# Side-chain changes in a minibinder against a plasmid stabilization protein

The target was a plasmid stabilization protein from the Nitrospinae/Tectomicrobia group.

Target sequence, possibly one domain of the protein: MIPVIFHQDAEAELKEAIAYYERQRAGLGISFQTEVEEAVQLIQQNPRRFPRHHEFGLRGYQTKRFPYTIFYLELDEAAWIVAVAHQRRRPGYWAHRISM

Starting minibinder, 84 residues: SAAALERRKAAQRPTLRELQAELRAEVEEVMRAARVADGVEDEGDESEEEKFNRAYRYYPGAILRLFRRFSRKLRRRLKALRNQ

Here is the predicted structure of the unmutated complex.
């Protein structure tokens, strides 16, 4: 399996979402974290598994139980997680992160 | 010789950092054009996201072309590394 790297803003999004869901119901934030961890493991097993989204060329995995998409790039020796994106956010709001 | 040609081609392939820097410079140029088009003299406390959003609002085709070019160059680099 290849290593995964989180963009600092993607990591912040993950932590914020975990905290949000835990405030909604005890244990729900843990459930969200588990789903994201499982998604990351799938990406690590095969970073080319999921299709590219057409706007900016990143691959995305949509979580099954939560309204989030994990956007990532395949790098030379790693997967770079660029966004943990709520589906109601404007499409591509994270695109500037690739150029930074 | 063929070996010398292959070394020259390999030396010409940009690194990931160089590809990101190229994309950044190109996007910054579009952001500057969007600032002029929007009439903004001083960006003040604008985040990088806000500046990018203005550029995308004014010049969505230009932004998308830059990202597609970046993606194509990245794919070529990854293919070349696999073939070494």
């Amino acid at each position: 399996m290849i290593p995964v790297i989180f963009h600092q803003d993607a990591e912040a999004e993950l932590k914020e979402a975990i905290a949000y869901y835990e405030r909604q119901r005890a244990g729900l934030g843990i459930s969200f974290q588990t789903e994201v961890e499982e998604a990351v493991q799938l990406i690590q097993q095969n970073p080319r598994r999921f299709p590219r989204h057409h706007e900016f060329g990143l691959r995305g995995y949509q979580t099954k139980r939560f309204p989030y998409t994990i956007f990532y790039l395949e790098l030379d020796e790693a997967a770079w997680i660029v966004a943990v994106a709520h589906q109601r956010r404007r499409p591509g709001y994270w695109a500037h992160r690739i150029s930074m | 010789s063929a070996a010398a040609l292959e070394r020259r081609k390999a030396a010409q392939r940009p690194t990931l950092r160089e590809l990101q820097a190229e994309l950044r410079a190109e996007v910054e140029e579009v952001m500057r054009a969007a600032r002029v088009a929007d009439g903004v003299e001083d960006e003040g406390d604008e985040s990088e996201e806000e500046k990018f959003n203005r550029a995308y609002r004014y010049y969505p085709g230009a932004i998308l072309r830059l990202f597609r070019r970046f993606s194509r160059k990245l794919r070529r680099r990854l293919k070349a590394l696999r073939n070494q």

The site combined the target's C-terminal helix, a loop carrying Phe56, and the stretch from Leu73 to Asp76, with Arg48 and Arg52 nearby. Three binder helices lay against it. No binder was made or tested, and all structures and binding effects were predicted.

## Around the target's C-terminal helix and Phe56

Binder phenylalanine 67 to leucine was predicted to be damaging. In the starting design, this ring on helix 3 lay against target Phe56, Ala95 and Ile98. Leucine is hydrophobic but smaller, and may have failed to span them. The variant could not be placed reliably on the target.

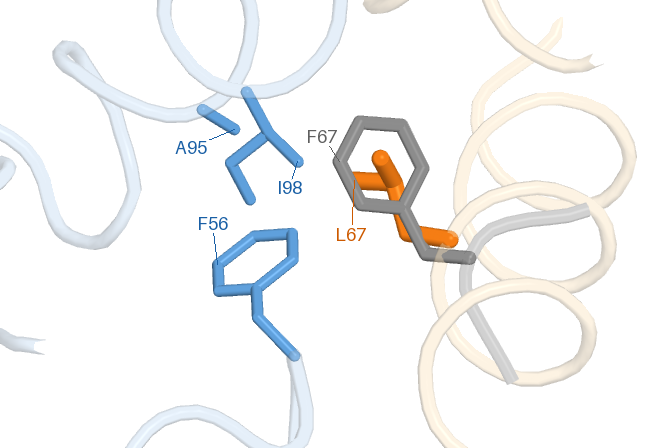
Binder phenylalanine 67 to leucine, with the old side chain gray, the new one orange, and target Phe56, Ala95 and Ile98 blue. The close-ups each come from a single predicted structure, whose polar contacts are dashed; the text counts only contacts that most of the models share.

With phenylalanine 52 to histidine and arginine 82 to aspartate together, predicted affinity fell. Binder Phe52, on helix 2, had rested on target Ala95 and His96, while Arg82, on helix 3, sat against the like-charged target Arg48. A more polar ring may have cost more than the charge reversal offered, but the pose was uncertain and neither change was isolated.

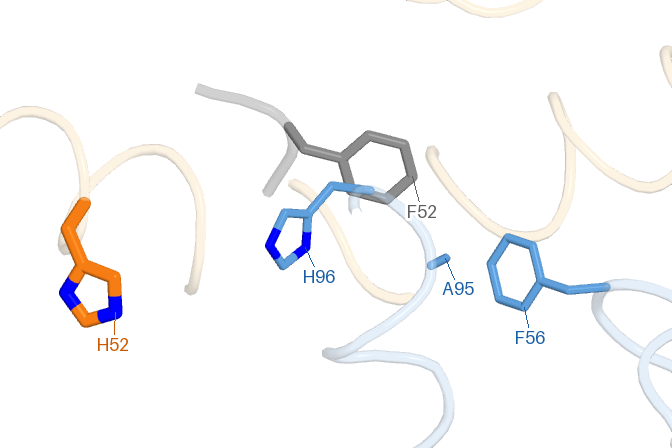
Binder phenylalanine 52 to histidine, overlaid on the earlier pose, with target Phe56, Ala95 and His96.

Lysine 79 to arginine was predicted to be tolerated, with no gain, and was not kept. This helix 3 position had no consistent target contact, and the change preserved its charge. Even this neutral variant lacked a dependable pose.

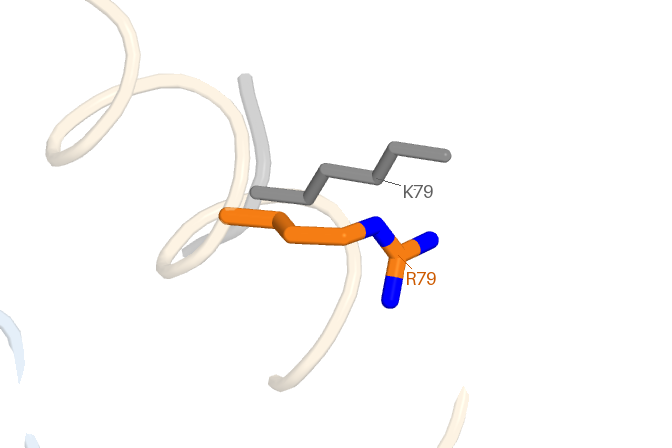
Binder lysine 79 to arginine, with no target residue near enough to draw.

Leucine 23 to glutamate reduced predicted binding. On helix 1, the leucine had leaned against target Ile98 and Ser99. The new arrangement was unclear, but a carboxylate would probably be costly to strip of water beside an isoleucine.

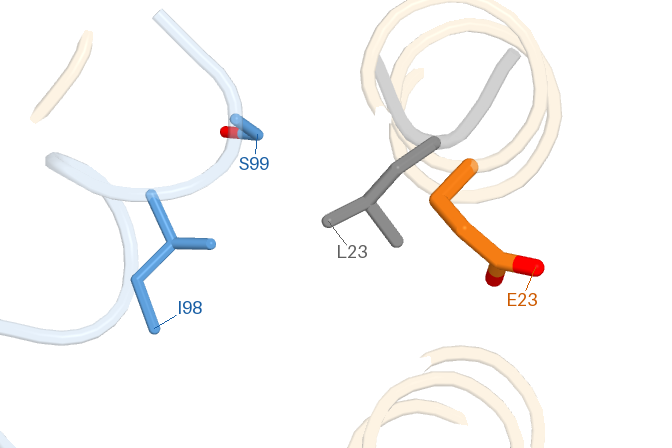
Binder leucine 23 to glutamate, overlaid on the earlier pose, with target Ile98 and Ser99.

A variant pairing phenylalanine 67 to leucine with leucine 74 to tyrosine was predicted to bind worse. Binder Leu74, on helix 3, had only grazed target Leu73 and Glu74. No trustworthy pose emerged, and since the change at 67 was unfavorable alone, the tyrosine's share remained unknown.

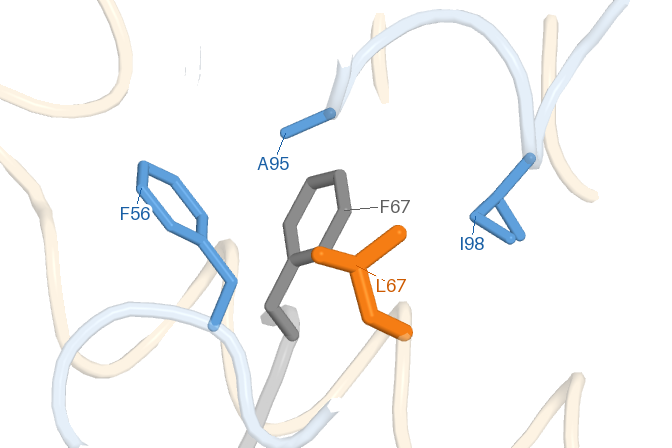
Binder phenylalanine 67 to leucine in the paired variant, with target Phe56, Ala95 and Ile98.

Predicted affinity fell with phenylalanine 52 to glutamate. The glutamate's contacts could not be established. As in the histidine variant, a polar group replaced the phenyl ring beside target Ala95 and His96, suggesting a preference for nonpolar cover there.

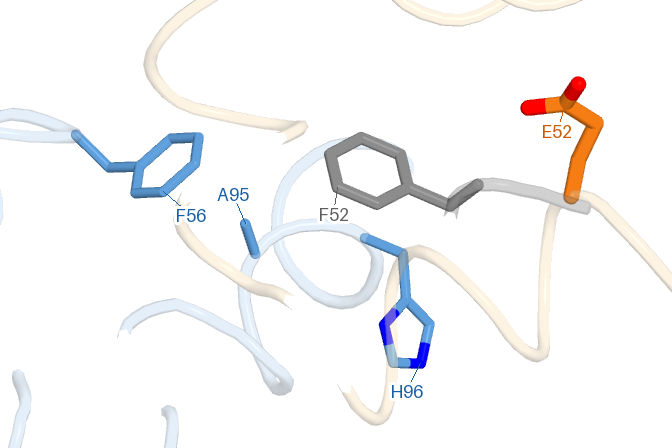
Binder phenylalanine 52 to glutamate, overlaid on the earlier pose, with target Phe56, Ala95 and His96.

Phenylalanine 67 to valine was predicted to be damaging. Although the pose was uncertain, valine and leucine pointed the same way: bridging target Phe56, Ala95 and Ile98 seemed to need the ring's size or flat shape as well as hydrophobicity.

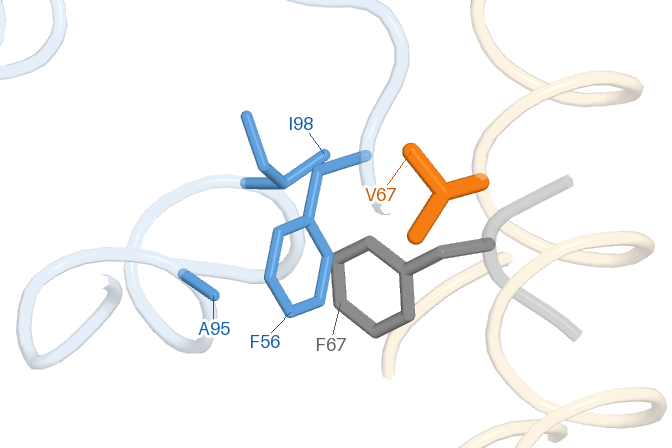
Binder phenylalanine 67 to valine, with target Phe56, Ala95 and Ile98.

Changing glutamate 49 to threonine lowered predicted affinity. The glutamate had reached from helix 2 to target His96. Threonine is shorter, uncharged and less suited to a helix, and without a reliable pose these explanations could not be separated.

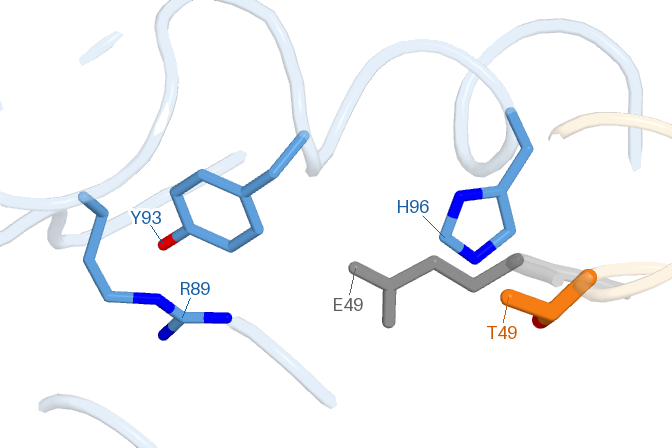
Binder glutamate 49 to threonine, with target Arg89, Tyr93 and His96.

The glutamine 20 to asparagine variant was predicted to bind worse. From helix 1, the glutamine had hydrogen-bonded to the backbone of target Ile98. An amide on a shorter arm may not have reached, though the new geometry was unresolved.

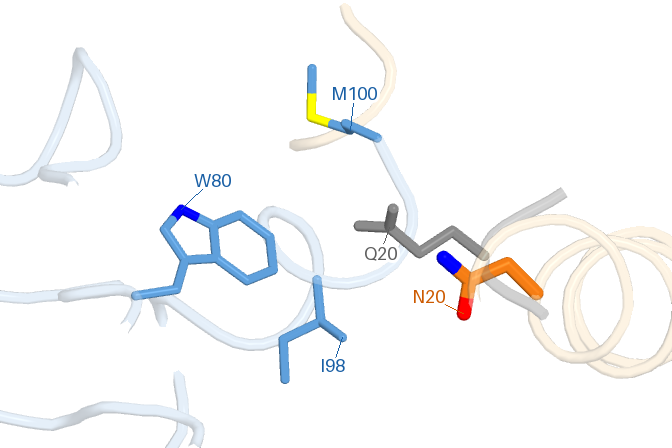
Binder glutamine 20 to asparagine, overlaid on the earlier pose, with target Trp80, Ile98 and Met100.

Glutamine 20 to glutamate also reduced predicted binding, and left the placement in doubt. Glutamate keeps the length but adds a charge and cannot donate a hydrogen bond. Together, the two variants suggested that both reach and a neutral amide mattered.

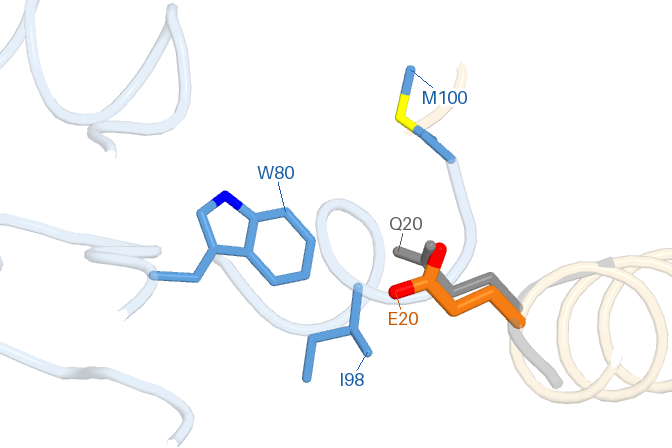
Binder glutamine 20 to glutamate, overlaid on the earlier pose, with target Trp80, Ile98 and Met100.

Phenylalanine 70 to proline was predicted to be damaging. It removed a ring that had covered target Leu73 and Ile98, and proline may also have bent helix 3. No clear pose resulted, and the starting design remained the best design so far.

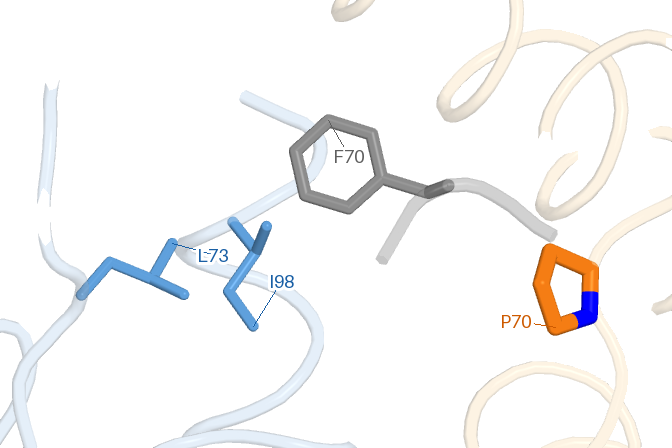
Binder phenylalanine 70 to proline, overlaid on the earlier pose, with target Leu73 and Ile98.

With valine 27 to isoleucine and serine 71 to arginine, predicted affinity rose, and both changes were carried forward. On helix 1, Ile27 brushed target Ser99, whereas valine had made no lasting contact. On helix 3, Ser71 had only skimmed target Phe56 and Gly57. The longer arginine hydrogen-bonded to the Phe56 backbone and lay against Gly57, despite the like charge of nearby target Arg52. Binder Glu49 also gained contact with target Tyr93, and binder Phe52 with target Phe56. Better reach to the loop was a plausible cause, but neither change was tried alone.

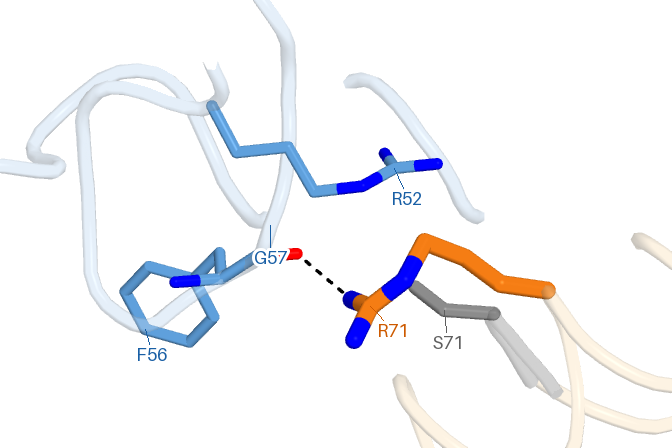
Binder serine 71 to arginine, with target Arg52, Phe56 and Gly57.

## Helix 1 and the target's N-terminus

Lysine 9 to leucine greatly improved predicted binding, and this variant became the best design so far. The lysine had no stable partner, while leucine settled against target Pro3 and Ile5, probably burying their nonpolar surfaces.

Other contacts shifted too. Binder Arg8 gained a salt bridge to target Glu77, binder Leu16 moved from target Leu75 to Trp80, and binder Leu23 regained contact with target Ile98. Binder Glu49 lost contact with target Tyr93 and a salt bridge to Arg89.

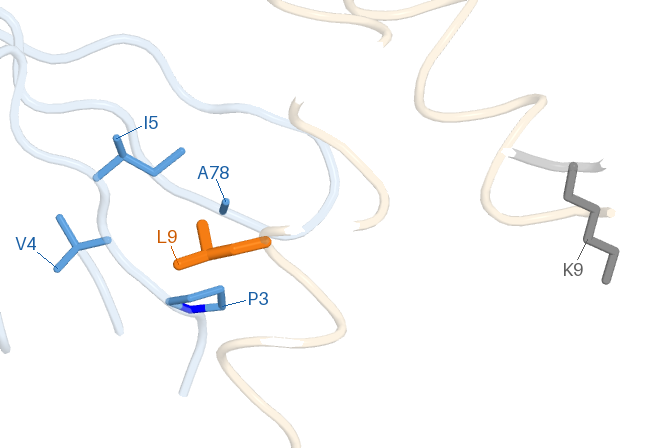
Binder lysine 9 to leucine, the old binder overlaid on the new pose, with target Pro3, Val4, Ile5 and Ala78.

A variant combining arginine 8 to leucine with isoleucine 27 to leucine was predicted to bind far worse and was dropped. Binder Leu8 met target Pro3 but gave up the salt bridge to Glu77, while position 27 kept its faint contact with target Ser99. The lost charge pair seemed the likelier cause, though the changes were not separated.

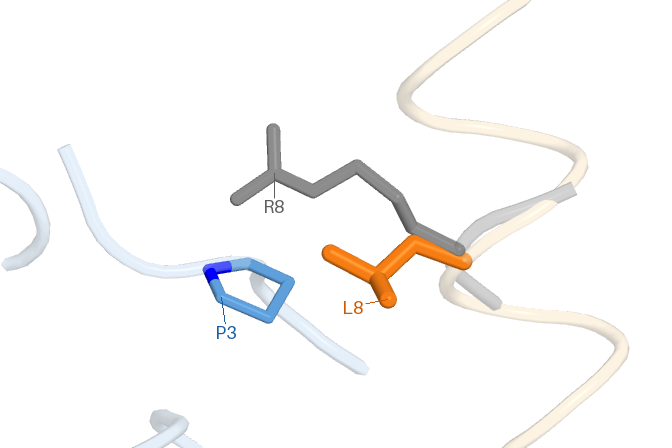
Binder arginine 8 to leucine, the old binder overlaid on the new pose, with target Pro3.

## Along the target's acidic loop

Leucine 74 to glycine was predicted to be advantageous and joined the best design so far. The leucine had lightly touched target Leu73 and Leu75, and glycine kept only a glancing contact with Leu75. Binder Ile27 and Phe70 now rested against target Ser99 and Leu73, respectively, and binder Arg71 hydrogen-bonded to the backbone of target Gly57. Binder Leu16 and Leu64 lost contact with target Trp80 and Glu55, respectively, and binder Gln20 lost its hydrogen bond to target Ile98. Glycine usually destabilizes helices, but removing bulk may have let the neighbors seat better.

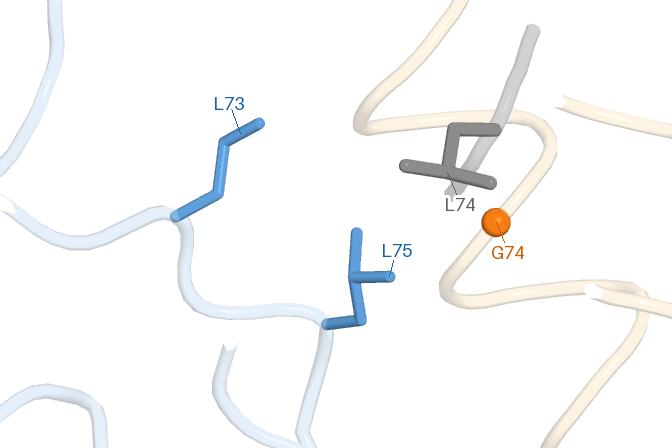
Binder leucine 74 to glycine, with target Leu73 and Leu75.

Leucine 78 to arginine sharply reduced predicted binding and was not kept. On helix 3, the leucine had nestled against target Leu75 and Glu77. Arginine made a backbone hydrogen bond to target Asp76 but brought its charge near target Arg48. Binder positions 71 and 74 gained contacts, while Leu5 and Arg8 lost contacts at the target's N-terminus. Repulsion and lost nonpolar contact may have shifted the whole binder.

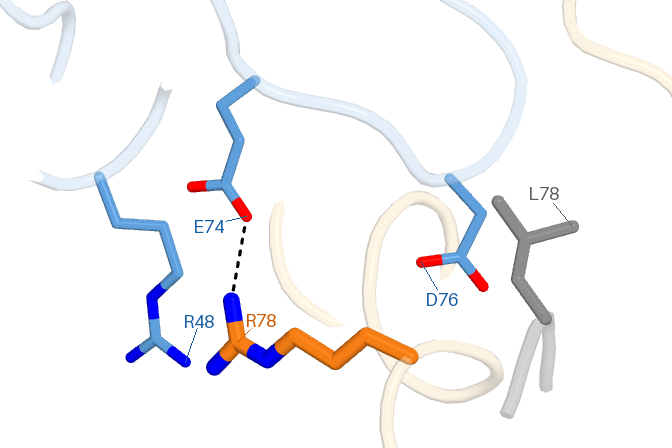
Binder leucine 78 to arginine, the old binder overlaid on the new pose, with target Arg48, Glu74 and Asp76.

Glutamine 12 to methionine left predicted binding essentially unchanged, so glutamine stayed. This helix 1 position traded a hydrogen bond to the backbone of target Glu77 for close contact with target Pro3 and Glu77, apparently an even exchange.

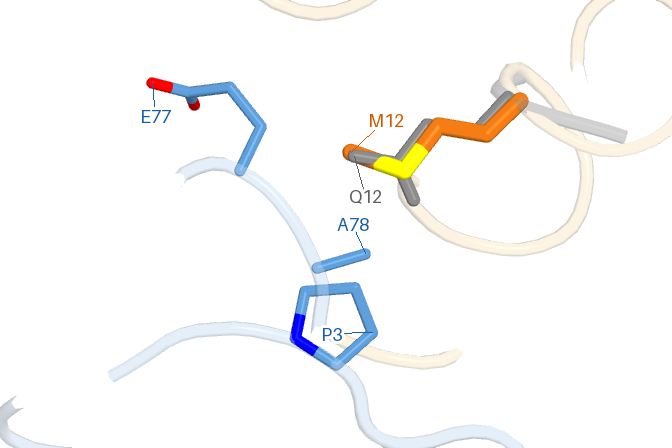
Binder glutamine 12 to methionine, with target Pro3, Glu77 and Ala78.

With leucine 5 to phenylalanine and arginine 75 to tyrosine, predicted affinity fell steeply. On helix 1, Leu5 had fitted against target Ile2 and Pro3, but the larger ring found no consistent partner. On helix 3, Arg75 had formed a salt bridge with target Glu74 and lain along Leu75 and Asp76, despite nearby target Arg48 and Arg52. Tyrosine met only Arg48. Binder Arg8 also lost its contacts with target Met1, Pro3 and Glu77, and gains at binder positions 16, 71 and 77 did not compensate. Either change, or both, could have been responsible.

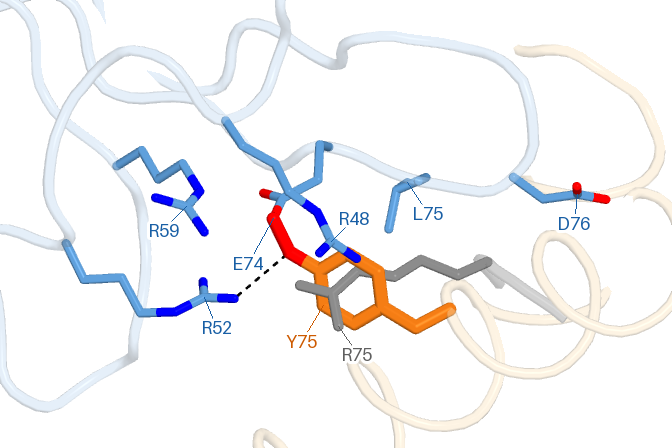
Binder arginine 75 to tyrosine, with target Arg48, Arg52, Arg59, Glu74, Leu75 and Asp76.

## The whole interface

The best design overall carried lysine 9 to leucine, valine 27 to isoleucine, serine 71 to arginine and leucine 74 to glycine. It was predicted to bind far better than the start, with a confidently modelled interface.

Final sequence: SAAALERRLAAQRPTLRELQAELRAEIEEVMRAARVADGVEDEGDESEEEKFNRAYRYYPGAILRLFRRFRRKGRRRLKALRNQ

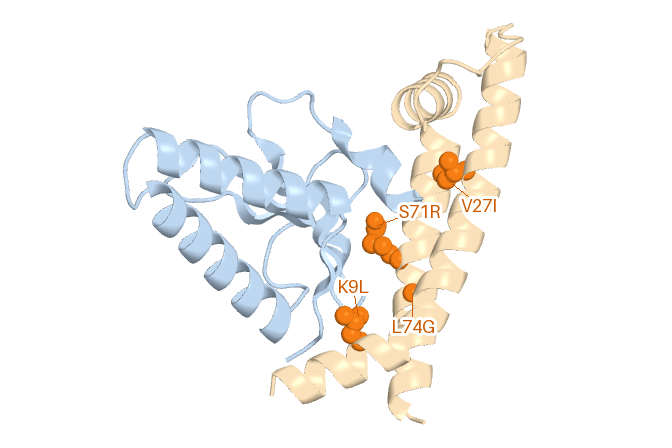
The final complex, with the target pale blue, the binder pale orange and side chains that differ from the start as orange spheres.

The predictions favored an aromatic center, with binder Phe52, Phe67 and Phe70 covering target Phe56, Leu73 and the C-terminal helix, flanked by binder Leu23, Gln20 and Glu49. The clearest single gain came from a hydrophobic side chain at binder position 9, against target Pro3 and Ile5. Glycine was preferred to leucine at 74, and Ile27 and Arg71 were favored as a pair.

Toward the acidic loop and N-terminus, the predictions favored keeping binder Leu78. On the evidence of paired changes only, they also favored binder Leu5, and Arg8 and Arg75 opposite target Glu77 and Glu74. Binder position 12 accepted glutamine or methionine. The changes predicted to be worth avoiding were smaller aliphatic residues at 67, polar replacements at 52, glutamate at 20 or 23, asparagine at 20, threonine at 49, proline at 70, and arginine at 78 beside target Arg48.